A nanobody against ribosomal protein eL22

The surface this nanobody covers on eL22, a large ribosomal subunit protein from Ciliophora, is made mostly of loops, with an acidic helix end and a cluster of aromatic and aliphatic side chains. All the structures are predictions, and every effect on binding is read from how their interfaces score, with nothing measured.

The target sequence is: MSRIQPKNKKQTKGNNLKFTIDCAQPIEDKVLLIQDFVDFLKKRIKVEGKTGNLGNEVAVNTQKNTQVVVTSTIPFSKRYLKYLTKKYLKKQTLRNFLYVSANSKDSYQLRYFNIQNEQNE

The starting nanobody is: EVQLVESGGGLVQTGDSLRLSCAASGSLRNVTISAWFRQAPGKQRELVARVTSSGRIGYADFAKVRFTISRDTAKQTVYLQMSSLRPEDTAVYYCAVTSLSVTYWGQGTQVTVSS

Residues are numbered sequentially along each chain, without an antibody numbering scheme. At the outset, the binder's CDR2 faces the target's Glu28, Asp29 and Tyr112, CDR1 lies against the target's Val31 and Phe97, and CDR3 reaches the target's Thr93. Every substitution is in the binder, and each mutant is compared with the parent sequence, the best design so far.

We begin in CDR2 with R50K, and computed binding stays about level. Lysine packs on the target's Tyr112 as arginine does, with small shifts in neighbouring contacts, so the guanidinium group seems dispensable.

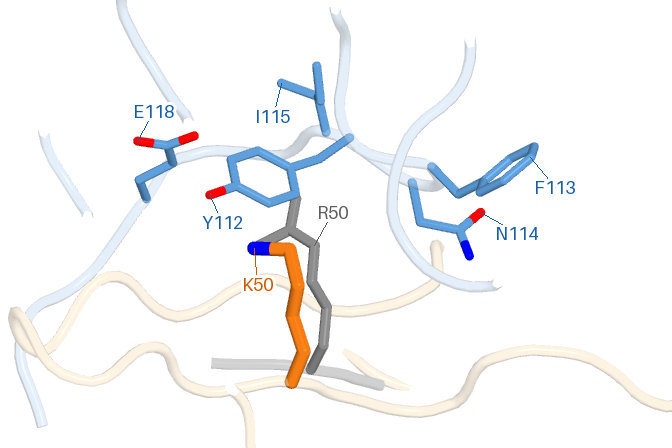
R50K beside the target's Tyr112 and Phe113, with the old side chain gray, the new one orange and target residues blue. Dashes in these pictures mark polar contacts in a single prediction; only those that persist from model to model count as bonds in the text.

With T52P/T103V, computed binding goes down. The parent's Thr52 hydrogen-bonds to the target's Asp29, and its Thr103 to the target's Thr93. Neither replacement has a hydroxyl to offer, but the mutant cannot be placed reliably and we cannot separate the two effects.

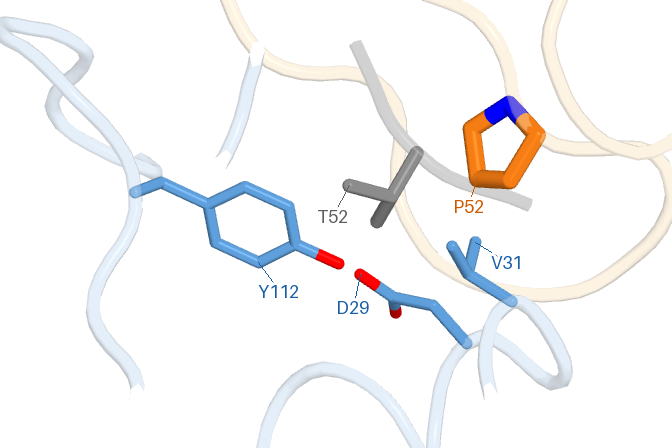
T52P with the target's Asp29, Val31 and Tyr112.

G58R/T103M is inferior by the score, and its docking is uncertain. The binder's Gly58, in CDR2, only grazes the target's Asn114. A bulky arginine there could be the trouble, as could losing the hydrogen bond from CDR3 to the target's Thr93.

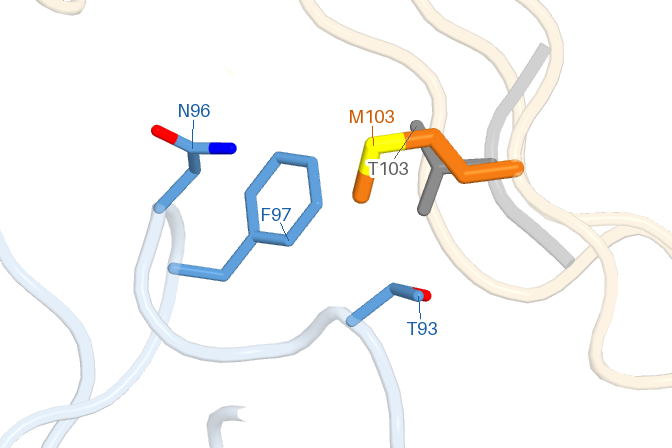
T103M laid onto the parent's pose, near the target's Thr93, Asn96 and Phe97.

R56W lowers computed binding. In the parent, this CDR2 arginine rests on the target's Gln25 and forms salt bridges with its Glu28 and Asp29. No dependable complex emerges with tryptophan, plausibly because a neutral ring cannot pair with those acids.

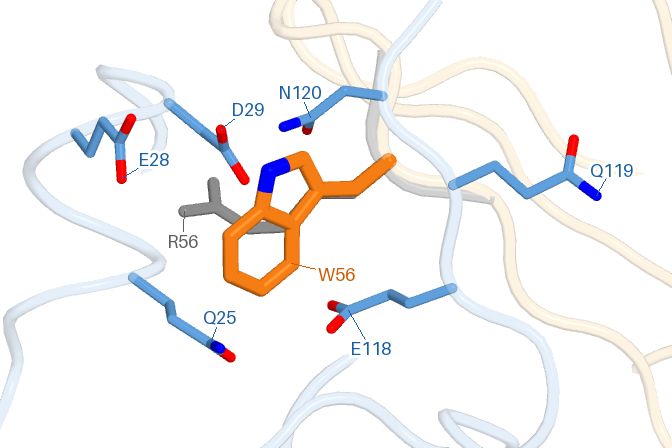
R56W superimposed on the parent's pose, by the target's Gln25, Glu28 and Asp29.

Reversing a charge with R50E leaves computed binding essentially unchanged. Glutamate packs on the target's Ile115 in place of Tyr112, and the binder's Thr103 adds a backbone hydrogen bond to the target's Thr93. Position 50 apparently has no need of a positive charge.

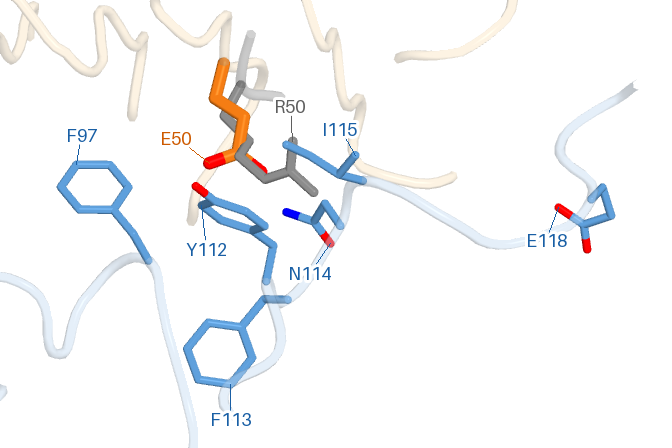
R50E near the target's Tyr112 and Ile115.

For S53T/G58D, computed binding falls. The binder's Ser53 hydrogen-bonds to the backbone of the target's Asp29. Threonine keeps the hydroxyl but adds a methyl, while aspartate puts a charge where there was no side chain. The model settles on no clear arrangement, and either could be responsible.

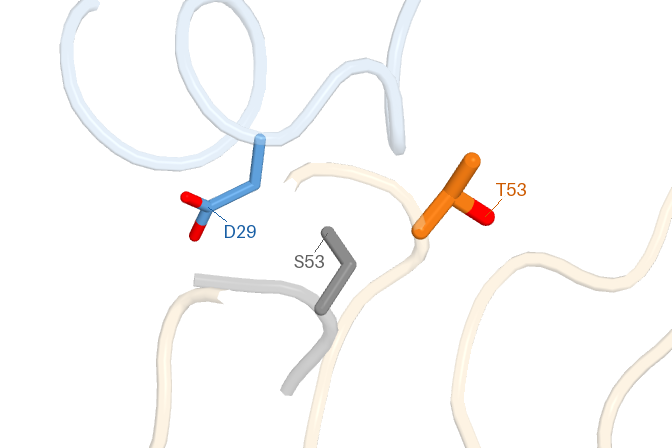
S53T next to the target's Asp29.

In CDR1, I33A comes out inferior by the score. The parent's isoleucine lies against the target's Val31 and Phe97. Alanine is probably too short to cover this hydrophobic pair, although the mutant's position is too uncertain to show it.

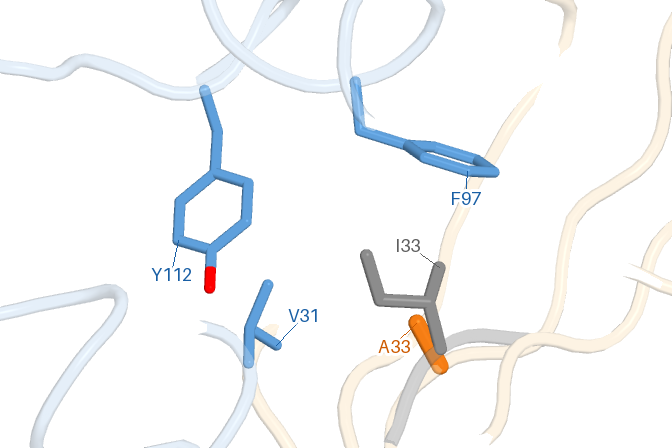
I33A overlaid on the parent's pose, with the target's Val31, Phe97 and Tyr112.

Nearby, A35M takes computed binding down. The binder's Ala35 already touches the target's Phe97, so there may be no room for methionine, hydrophobic though it is. We have no trustworthy geometry to check that against.

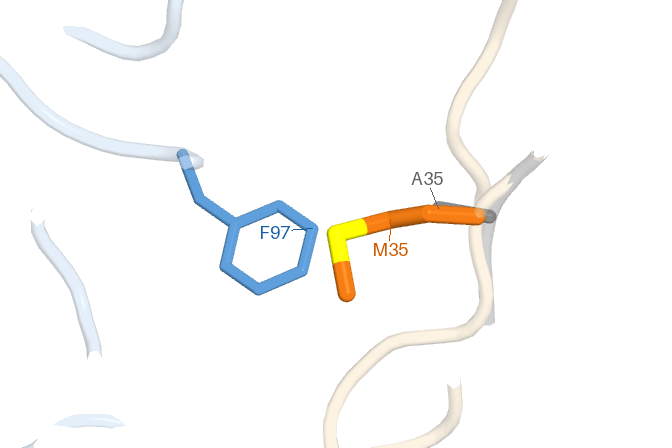
A35M placed on the parent's pose, beside the target's Phe97.

R56Y is inferior to the parent sequence by the score, with no well-defined complex. Tyrosine can donate a hydrogen bond, but that seems a poor exchange for salt bridges to the target's Glu28 and Asp29.

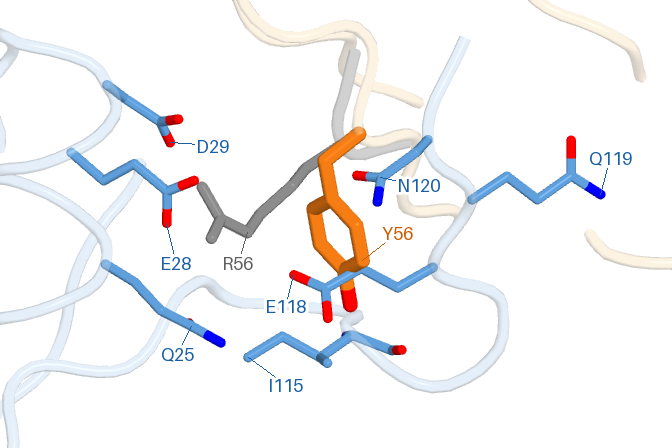
R56Y set onto the parent's pose, facing the target's Gln25, Glu28 and Asp29.

Computed binding drops with R50E/G58S, and the placement becomes unreliable. Since R50E alone is neutral, the serine is implicated, at least in this pairing. The binder's Gly58 hardly meets the target, so contacts explain little; its small size or backbone freedom may matter.

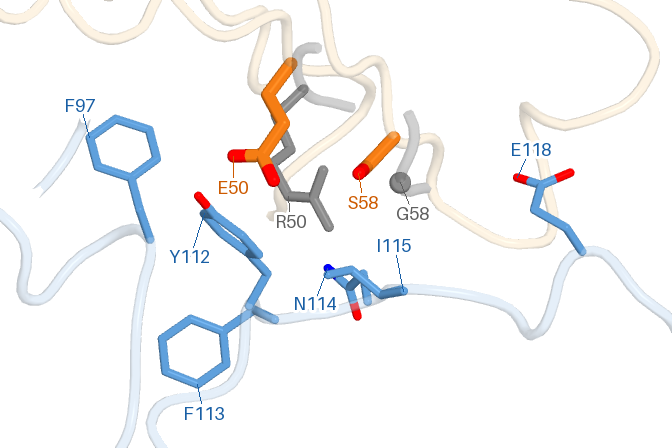
R50E/G58S with the target's Tyr112, Asn114 and Ile115.

In CDR3, T103E sends computed binding up. Where threonine hydrogen-bonds to the target's Thr93, glutamate packs on that residue and hydrogen-bonds to the target's Asn96. Its longer reach and a carboxylate suited to an amide partner may explain the gain. The binder's Ser54 and Ser101 also settle against the target's Asp29 and Gln92, respectively, while its Thr32 leaves the target's Lys30. This mutant becomes the parent sequence.

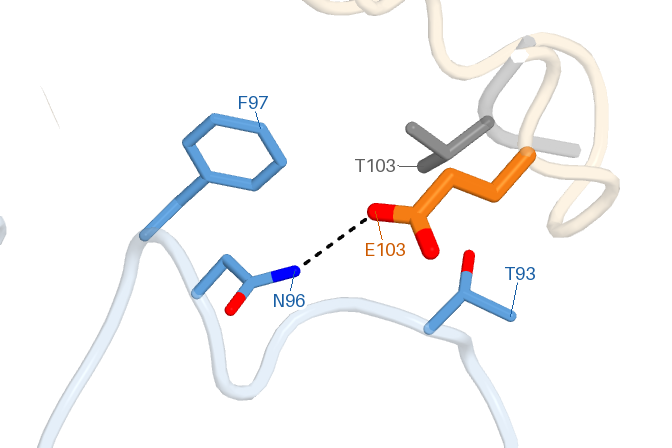
T103E among the target's Thr93, Asn96 and Phe97.

On that background, T52H makes computed binding plunge. The binder's Thr52 fits against the target's Asp29 and Tyr112, and an imidazole ring is likely too large for the space. The mutant finds no convincing way to dock.

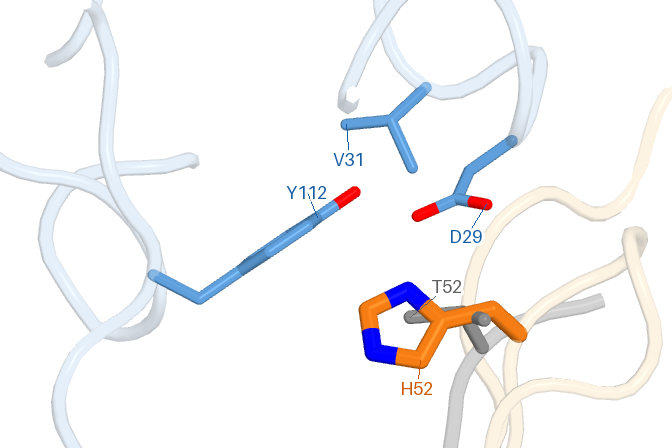
T52H near the target's Asp29, Val31 and Tyr112.

R56K/T98E is about even with the parent sequence by the score. Lysine keeps both salt bridges to the target's Glu28 and Asp29 but gives up arginine's packing on Asp29 and Tyr112. In CDR3, Thr98 only brushes the target's Thr93 and Phe97, whereas glutamate packs on both and hydrogen-bonds to Thr93. The substitutions could each be neutral or could cancel, and neither is kept.

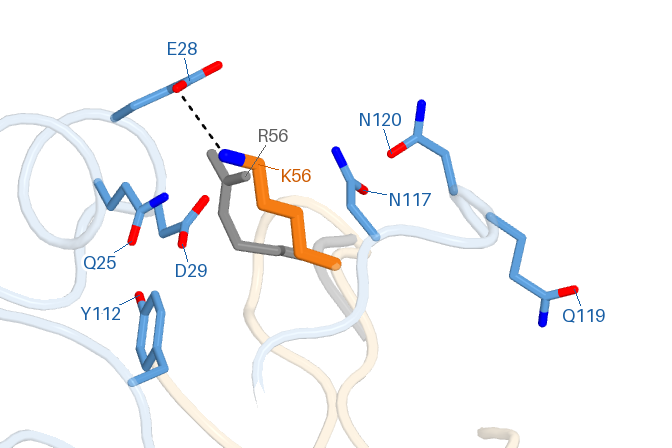
R56K opposite the target's Glu28, Asp29 and Tyr112.

With R56N, computed binding declines. Asparagine still touches the target's Asp29, but both salt bridges and the contact with the target's Tyr112 are gone. Alongside tryptophan, tyrosine and lysine, this suggests that position 56 needs a long, positively charged side chain.

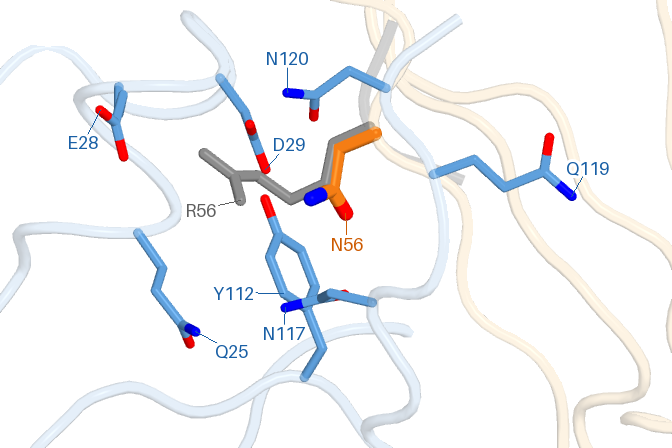
R56N with the target's Glu28, Asp29 and Tyr112.

R50S proves inferior by the score. In this parent, the binder's Arg50 packs on the target's Phe97 and Tyr112, and serine retains only Phe97. New contacts from the binder's Ile57 and Tyr59 to the target's Gln116 do not make up the difference. Since lysine and glutamate are tolerated in the earlier parent, length appears to count for more than charge here.

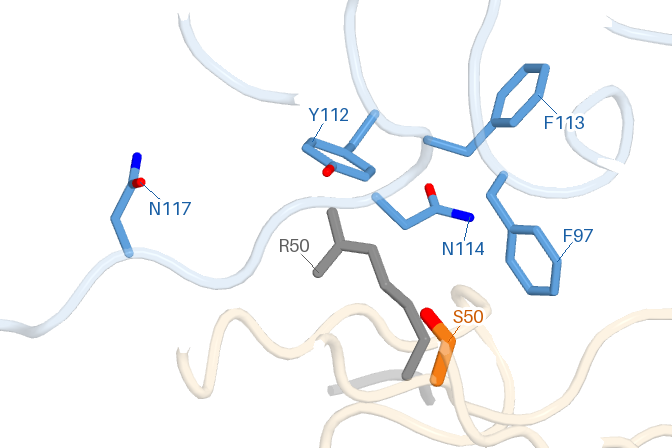
R50S by the target's Phe97 and Tyr112.

I57G/G58E brings computed binding down sharply and leaves the docking unresolved. The binder's Ile57 and Gly58 only skim the target's C-terminal tail, so lost contacts hardly account for it. Moving the glycine may disturb the shape of CDR2, though neither substitution is tested alone.

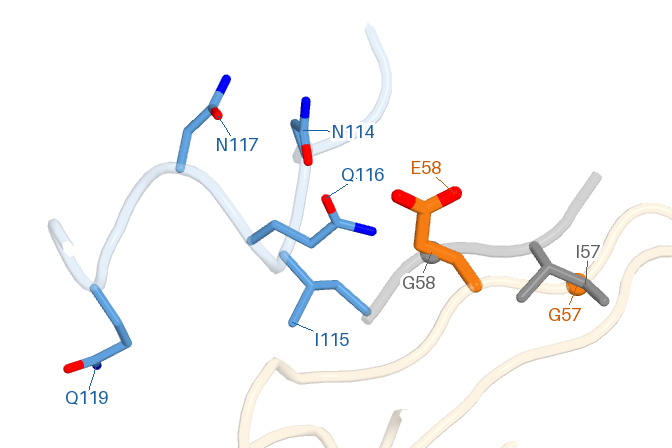
I57G/G58E along the target's Asn114, Gln116, Asn117 and Gln119.

With T98Y/L100D in CDR3, computed binding rises steeply. Threonine makes only glancing contact, but tyrosine packs on the target's Val31, Leu94 and Phe97 and hydrogen-bonds to the backbone of its Gln92. A ring with a polar tip suits such a hydrophobic patch edged by backbone. Position 100 has no lasting contact as either leucine or aspartate, so tyrosine is the likelier cause, though no mutant isolates it. The binder's Thr52 and Ser101 gain hydrogen bonds to the target's Asp29 and Gln92, respectively, while some packing is lost, including that of its Glu103 on the target's Thr93. Both substitutions are kept.

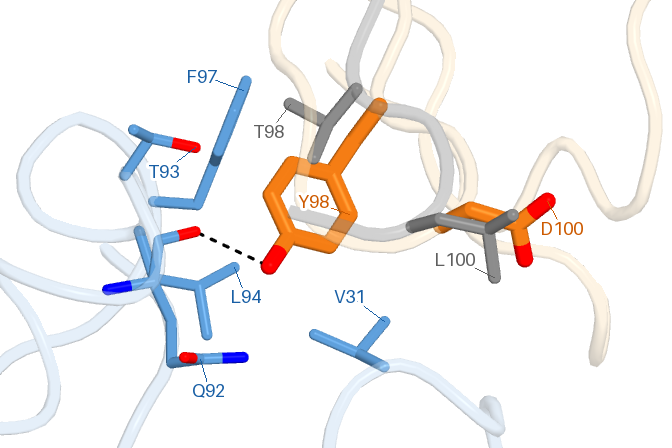
T98Y/L100D with the target's Val31, Gln92, Leu94 and Phe97.

The best design overall therefore carries T98Y/L100D/T103E. Its computed binding is far above that of the starting nanobody, and the predicted interface is of moderate confidence.

Its sequence is: EVQLVESGGGLVQTGDSLRLSCAASGSLRNVTISAWFRQAPGKQRELVARVTSSGRIGYADFAKVRFTISRDTAKQTVYLQMSSLRPEDTAVYYCAVYSDSVEYWGQGTQVTVSS

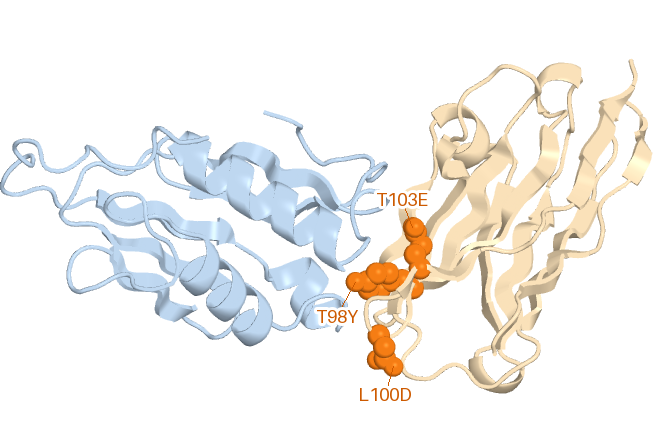
The final complex, with the target pale blue, the binder pale orange and the T98Y/L100D/T103E side chains as orange spheres.

So what does this target want? At its acidic Glu28 and Asp29, the predictions favor a long cation at binder position 56, with small hydroxyl side chains at 52, 53 and 54 hydrogen-bonding to Asp29. Over the target's Val31, Leu94 and Phe97, they favor hydrophobic cover from the binder's Ile33 and Phe37 and from Tyr98, which comes paired with Asp100. They also favor glutamate at binder position 103, reaching the target's Asn96, and a long side chain of either charge at 50, near the target's Tyr112.

The predictions argue against neutral residues at binder position 56, added bulk at 35 or 52, and short side chains at 33 or 50. The binder's Gly58 is best left alone too, since every mutant that replaces it has lower computed binding, although each also carries a second substitution.